# Mutating a nanobody against a DUF5753 protein

The target is a DUF5753 domain-containing protein from Streptosporangiaceae, possibly just one domain of it. The site is mostly helical and mixes nonpolar and charged side chains.

Target: MAVLHPRRVAWEGARIFVVAAKSDAYPWLSENVGHYLGIMYQLQLSETRLRLQAETGAAAAETAYEEVGAWRARLDDLLDTHPGTASILTQLITETTARLP

Starting nanobody: QVQLQESGGGLVQAGGSLRLSCAASGYTFDIFLMGWYRQAPGKEREFVAAILDGYLTYYADSVKGRFTISRDNAKNTVYLQMNSLKPEDTAVYYCAALTDGRSRKRYWGQGTQVTVSS

Predicted complex (target, then binder):
């Protein structure tokens, strides 16, 4: 993965977190989000998973779209507050992507 | 701004197949989700299928197993393969694109007519 602009890291992270929330990569991602980003992000990711699991069809598609927006805002705020987290997020994106089908 | 152009509609007999295409142009980098909706005469527009960034697909129960959504990233085009068509699939099919990034907006195509005769 090429070096990403910080704004792109937040956007890519949000997309991959939502995609991975319902995947076999979720246990790995959840643990590493908790470890590197903190328990509040880990809990928010678990809520994302639960919301996505509760719905099918149109509702699931709408929820995925809402969750991407929410995660992008969270990760933008994280990178604004702790810019050094960009490298950690990039690594999480790369490792999560490798664990998806 | 994003522009969407549907194609591939037409008249087909029940049990037949059609493949719809939707080409996206303009500022396409921010497109997060693309999909298909349909509207039959006298009815509300309903969800058919969506694809999230090439990873996840979603289907309405009424089309699951018969319709397949896919995306050609090189052409910024999504497809809807419609098999085992029934008269109740008759509708105008609309492509939709949802952006996230610089803006969060919904874009619609002009629609393409699908008519399934018995």
């Amino acid at each position: 993965m090429a070096v990403l602009h910080p704004r792109r890291v937040a956007w890519e992270g949000a997309r991959i977190f939502v995609v991975a929330a319902k995947s076999d990569a979720y246990p790995w991602l959840s643990e590493n989000v908790g470890h590197y980003l903190g328990i509040m992000y880990q809990l928010q990711l678990s809520e994302t998973r639960l919301r996505l699991q509760a719905e099918t069809g149109a509702a699931a598609a709408e929820t995925a779209y809402e969750e991407v927006g929410a995660w992008r805002a969270r990760l933008d705020d994280l990178l604004d507050t702790h810019p050094g987290t960009a490298s950690i997020l990039t690594q999480l994106i790369t490792e999560t992507t490798a664990r998806l089908p | 701004q994003v522009q969407l152009q549907e194609s591939g509609g037409g008249l087909v007999q029940a049990g037949g197949s059609l493949r719809l295409s939707c080409a996206a142009s303009g500022y396409t980098f921010d497109i997060f989700l693309m999909g298909w909706y349909r509207q039959a005469p006298g009815k509300e527009r309903e969800f058919v299928a969506a694809i999230l960034d090439g990873y996840l697909t979603y289907y309405a129960d009424s089309v699951k197993g018969r319709f397949t959504i896919s995306r050609d990233n090189a052409k910024n085009t999504v497809y809807l393969q419609m098999n085992s068509l029934k008269p109740e699939d008759t509708a105008v099919y609309y492509c939709a694109a949802l952006t996230d990034g610089r803006s969060r907006k919904r874009y619609w195509g002009q629609g393409t007519q699908v008519t399934v005769s018995s």

A model supplies every structure and every effect on binding here; nothing is measured. Numbering runs sequentially along each chain, without an antibody scheme. Mutations are always in the binder, whose three variable loops are CDR1, CDR2 and CDR3. The starting design is the first running best.

## Trial 1: F29S + D100L + R104P

What do serine in CDR1 and leucine and proline in CDR3 do?

Prediction: The variant scores far below the running best and has no reliable pose. Binder F29 and D100 only graze the target, whereas R104 packs against target Y65 and hydrogen-bonds to its backbone. Proline cannot donate that bond and might distort the loop, though no mutation is tested alone.

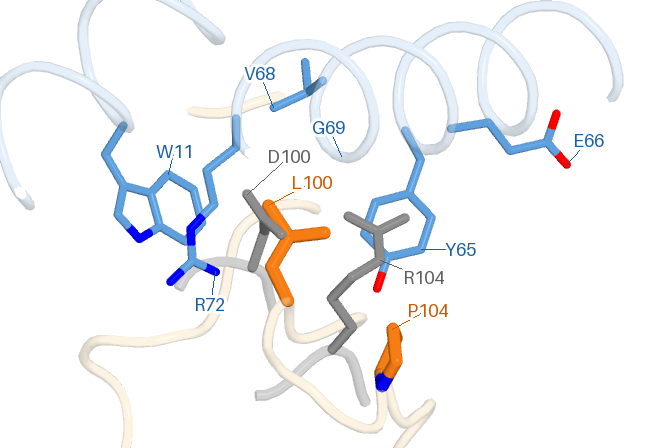
D100L and R104P near target W11, Y65 and R72, with old side chains gray, new ones orange and target residues blue. Throughout, dashed lines are the polar contacts of just the one model drawn; the text counts only contacts that most of the models share.

## Trial 2: Y55T + R106K

How do a smaller CDR2 residue and a different CDR3 cation fare?

Prediction: They score below the running best, with the pose uncertain. Binder Y55 rests on target V19, and R106 forms a salt bridge with target E62. Threonine offers less surface and lysine less reach, so either could matter.

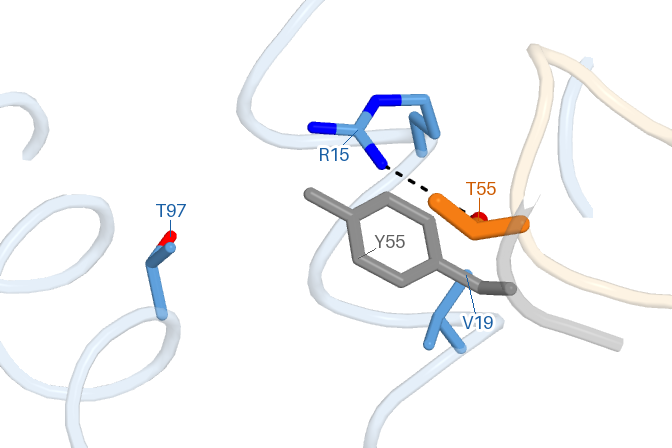
Y55T with target R15, V19 and T97.

## Trial 3: T99L + R104Q

What happens when CDR3 trades a hydroxyl and a charge for leucine and glutamine?

Prediction: The pair scores about level with the running best, which stays. Binder L99 keeps a backbone hydrogen bond to target Y65, while Q104 still packs there but loses its bond. A new salt bridge from binder D100 to target R72 may compensate.

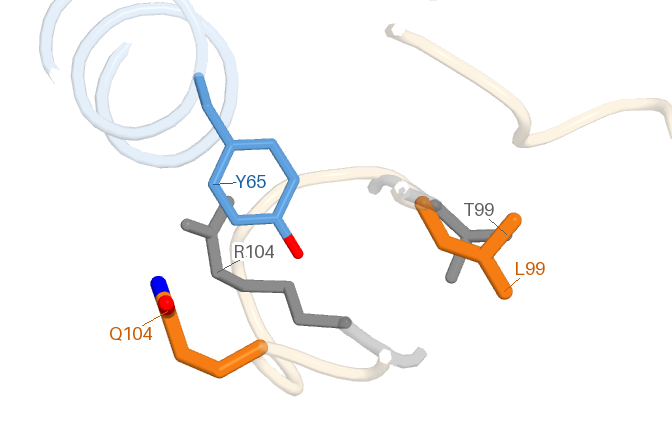
R104Q and T99L beside target Y65, with the old binder laid onto the new pose.

## Trial 4: L33M + L98D

What follows from methionine in CDR1 and aspartate in CDR3?

Prediction: This design scores above the running best and replaces it. Binder M33 still packs on target A61, and D98 on target Y65. The charge pairs shift: binder D100 bridges to target R72 and binder R102 to target D76, while binder R106 loses target E62. This rearrangement may explain the gain, although it also brings R102 near the like charge of target R72.

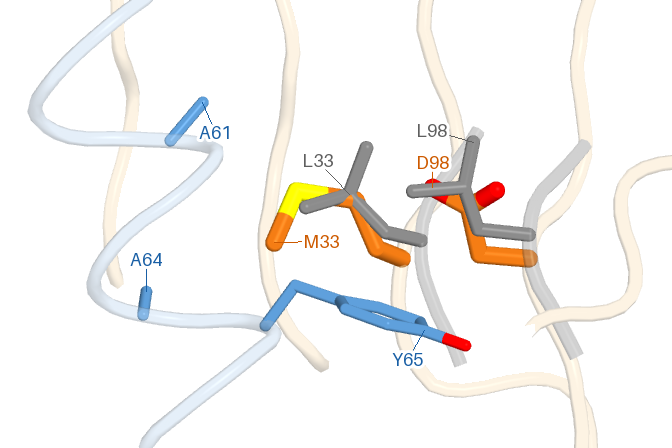
L33M and L98D with target A61, A64 and Y65.

## Trial 5: M33Y + Y55L

Suppose CDR1 gains a ring and CDR2 gives one up?

Prediction: The result scores below the running best. Binder Y33 lies against target Y65 instead of A61, and framework residue F47 also loses A61. Binder Y55 covers target V19 and L100, but leucine reaches only V19. Thinner coverage of both nonpolar patches is a plausible cause.

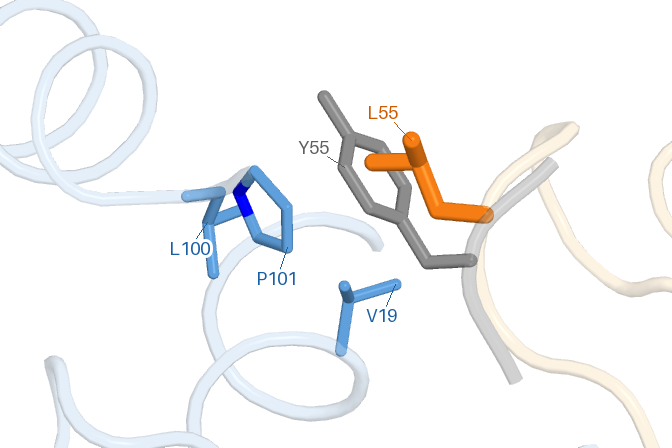
Y55L with target V19, L100 and P101.

## Trial 6: F29L + Y55F

What if two aromatics, in CDR1 and CDR2, are trimmed?

Prediction: Trimming them scores below the running best. Binder F29 now packs against target R8 and W11, which leucine merely brushes. Without the hydroxyl, binder F55 keeps target V19 but loses target L100. Either loss could contribute.

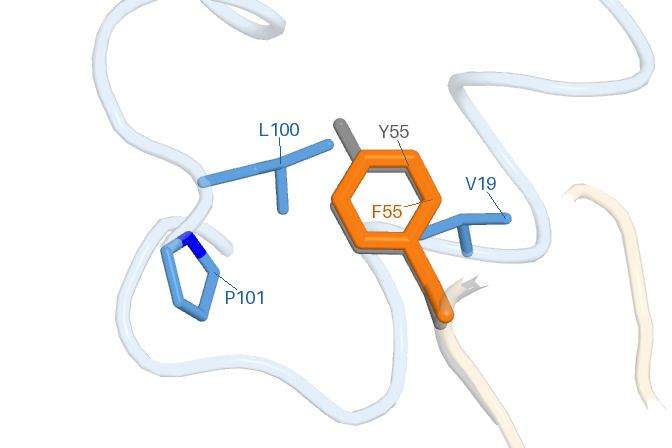
Y55F with target V19, L100 and P101.

## Trial 7: T99I + R104S

How does CDR3 respond to isoleucine and serine?

Prediction: The running best scores above this variant. Binder R104 currently bridges to target E62 and both packs on and hydrogen-bonds with target Y65; short, neutral serine only grazes Y65. Binder I99 loses threonine's faint contact with that ring. Binder R106 picks up E62, apparently without making up the difference.

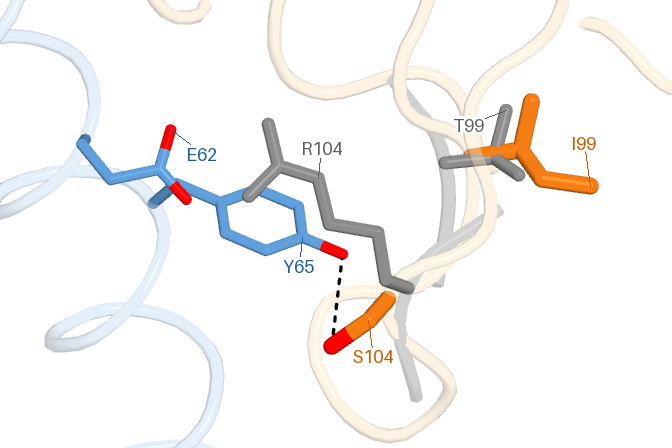
R104S and T99I with target E62 and Y65.

## Trial 8: Y55W + R102W

What does a tryptophan in each of CDR2 and CDR3 bring?

Prediction: Together they score below the running best. Binder W55 retains target V19 and L100, but W102 finds no lasting contact, giving up arginine's packing on target R72 and salt bridge with target D76. Binder F29 and F32 also stop packing on target W11, so the cost may be spread across loops.

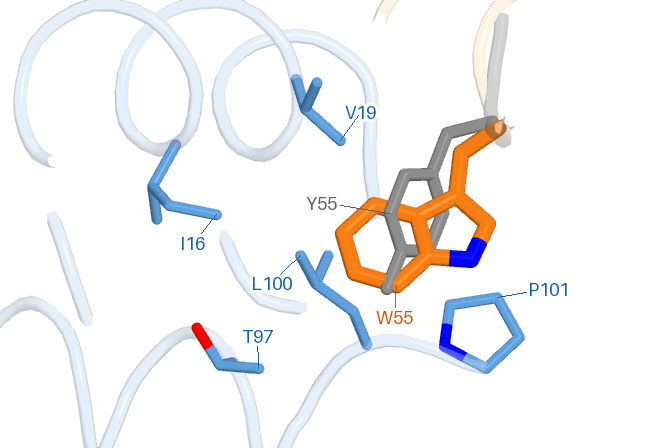
Y55W with target I16, V19, T97, L100 and P101.

## Trial 9: A50G + D100G + R102Q

What comes of one glycine in CDR2, plus glycine and glutamine in CDR3?

Prediction: These mutations score below the running best. Binder G50 loses alanine's light touch on target A61. Binder G100 replaces the salt bridge to target R72 with a backbone hydrogen bond, and Q102 makes no stable contact. Lost charge pairs or glycine's flexibility could be responsible.

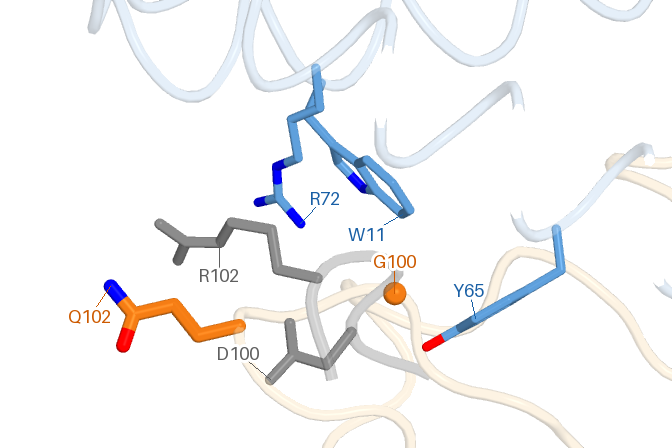
R102Q and D100G with target W11, Y65 and R72, the old binder laid onto the new pose.

## Trial 10: Y55F + L56F + G101R

How do two CDR2 phenylalanines combine with a CDR3 arginine?

Prediction: The combination scores far below the running best, and its placement is unreliable. Binder Y55 covers target V19 and L100, with L56 skimming target V18, V19 and K22. Binder G101 sits by target W11, Y65, G69 and R72, where arginine might meet crowding and charge repulsion.

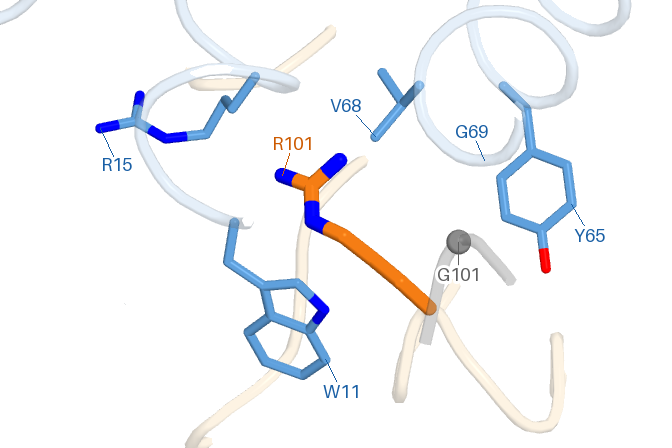
G101R with target W11, R15, Y65, V68 and G69.

## Trial 11: A50P + D53E

What is the effect of a proline and a longer acid in CDR2?

Prediction: Scoring far below the running best, this variant has no dependable pose. Binder D53 packs against target R15 and forms a salt bridge with it. Glutamate keeps the charge but may misplace it, or proline may bend the backbone at position 50, near target A61.

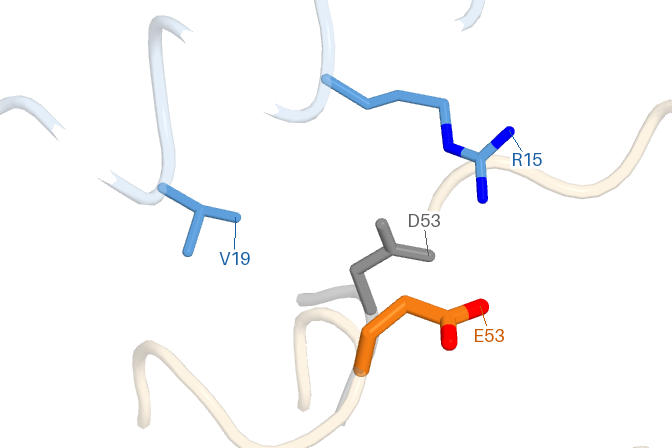
D53E with target R15 and V19, the variant laid onto the earlier design's pose.

## Trial 12: D30S + Y58R + R104Y

What if one residue changes in each CDR?

Prediction: The design scores far below the running best, without a trustworthy pose. Binder D30 hydrogen-bonds to target W11, Y58 covers target A60, A61 and A64, and R104 pairs with target E62. Those alanines offer arginine no countercharge, and tyrosine cannot form the salt bridge; either mismatch could contribute.

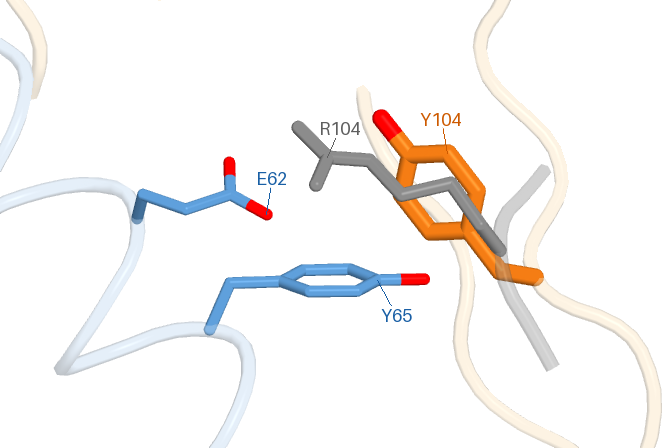
R104Y with target E62 and Y65, the variant laid onto the earlier design's pose.

## Trial 13: F32N + L56H + G101A

How do polar residues in CDR1 and CDR2 fare alongside a CDR3 alanine?

Prediction: They score far below the running best, leaving the pose in doubt. Binder F32 nestles among target W11, R15, Y65 and V68, where asparagine's amide may be costly to bury. Binder L56 and G101 touch only lightly, but their replacements could also disturb the fit.

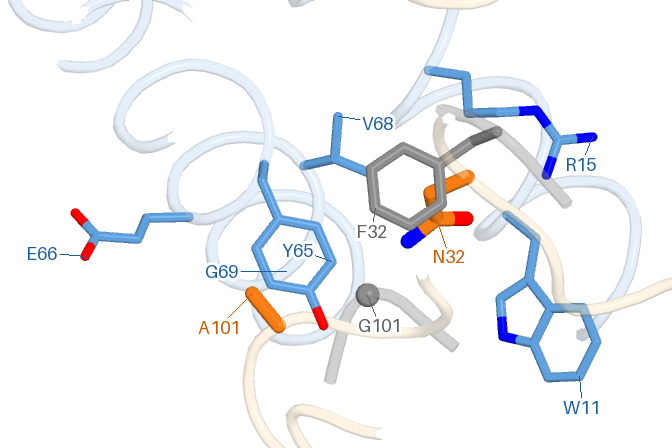
F32N and G101A with target W11, R15, Y65, V68 and G69.

## Trial 14: F29Q + F32V

What happens when glutamine and valine replace two CDR1 phenylalanines?

Prediction: This pair scores far above the running best and takes its place. Binder Q29 exchanges packing on target R8 and W11 for a backbone hydrogen bond to R8. Binder V32 loses target R15 but keeps W11, Y65 and V68; a compact nonpolar group may fit more easily there. Salt bridges to target D76 and E62 disappear, so the contacts alone do not explain so large a gain.

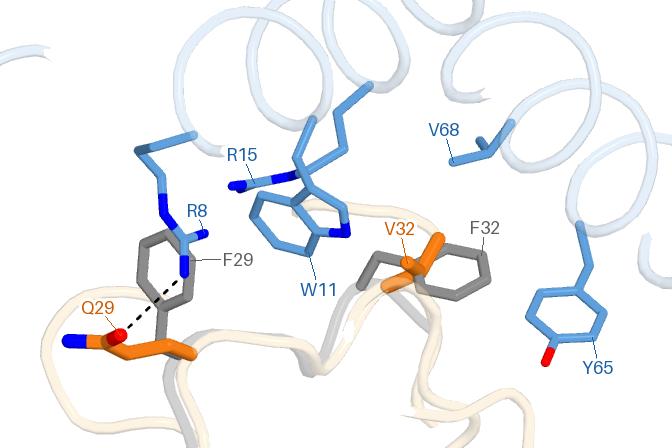
F32V and F29Q with target R8, W11, R15, Y65 and V68.

## Trial 15: Y58F + T99S + D100L

What results from phenylalanine in CDR2 with serine and leucine in CDR3?

Prediction: The trio scores above the running best and is carried forward. Binder F58 still covers target A60, A61 and A64, and S99 keeps a backbone hydrogen bond to target Y65. Binder L100 gives up aspartate's salt bridge with target R72, but bonds to it through the backbone and packs against target W11, Y65, V68 and G69. That nonpolar burial may help, as may binder R104 regaining target E62. D100L also appears in trial 1, so its context seems to matter.

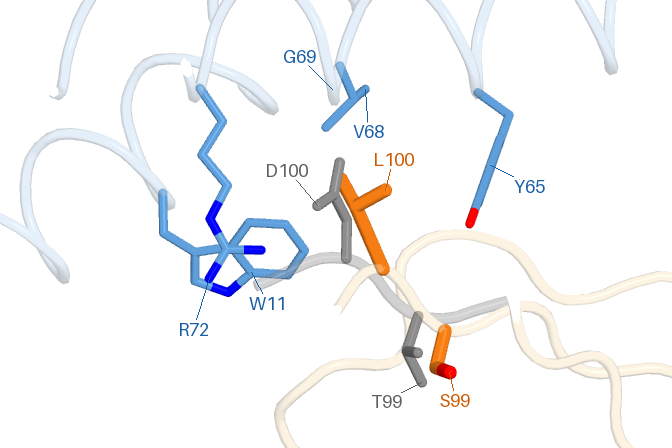
D100L and T99S with target W11, Y65, V68, G69 and R72.

## Trial 16: L52I + D98I

How does isoleucine do in both CDR2 and CDR3?

Prediction: It scores below the running best. Binder positions 52 and 98 still pack on target A64 and Y65, respectively. Binder V32 loses target R15 while Q29 gains a backbone hydrogen bond to target W11, changes that leave the decline largely unexplained.

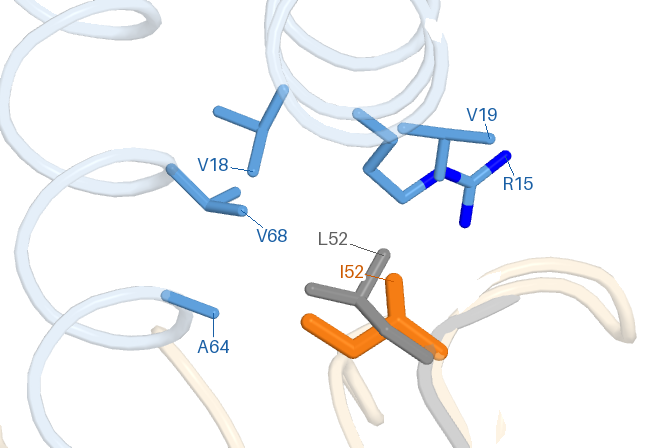
L52I with target R15, V18, V19, A64 and V68.

## What the target wants from a binder

The best design comes from trial 15 and carries F29Q + F32V + L33M + Y58F + L98D + T99S + D100L. It scores far above the start, with a confidently predicted interface.

Final nanobody: QVQLQESGGGLVQAGGSLRLSCAASGYTQDIVMMGWYRQAPGKEREFVAAILDGYLTFYADSVKGRFTISRDNAKNTVYLQMNSLKPEDTAVYYCAADSLGRSRKRYWGQGTQVTVSS

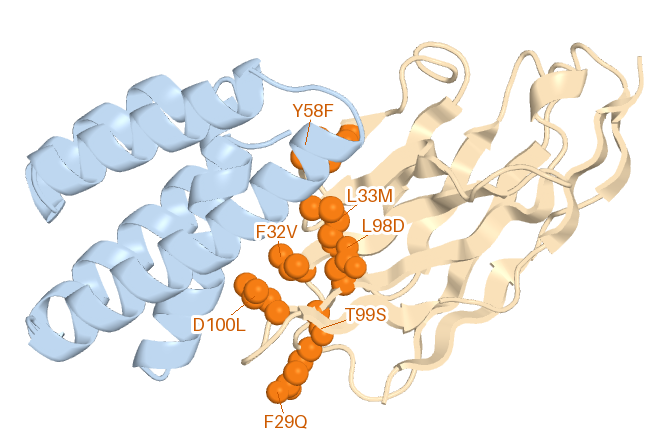
The final complex, with the target pale blue, the binder pale orange and side chains that differ from the start as orange spheres.

The predictions favor modest nonpolar side chains, binder V32 and L100, against target W11, Y65 and V68. Binder M33, D98, S99 and R104 further surround target Y65. The target's alanine-rich patch suits broad hydrophobic cover from binder F47, L52 and F58, while binder Y55 spans target V19 and L100. Around this core, the modelled interface pairs opposite charges: binder D53 with target R15, and binder R104 and R106 with target E62.

The predictions disfavor designs that replace Y55 or G101, introduce proline at 50 or 104, or put asparagine at 32 or arginine at 58. Each of these binder mutations comes with others, so they are cautions rather than isolated effects.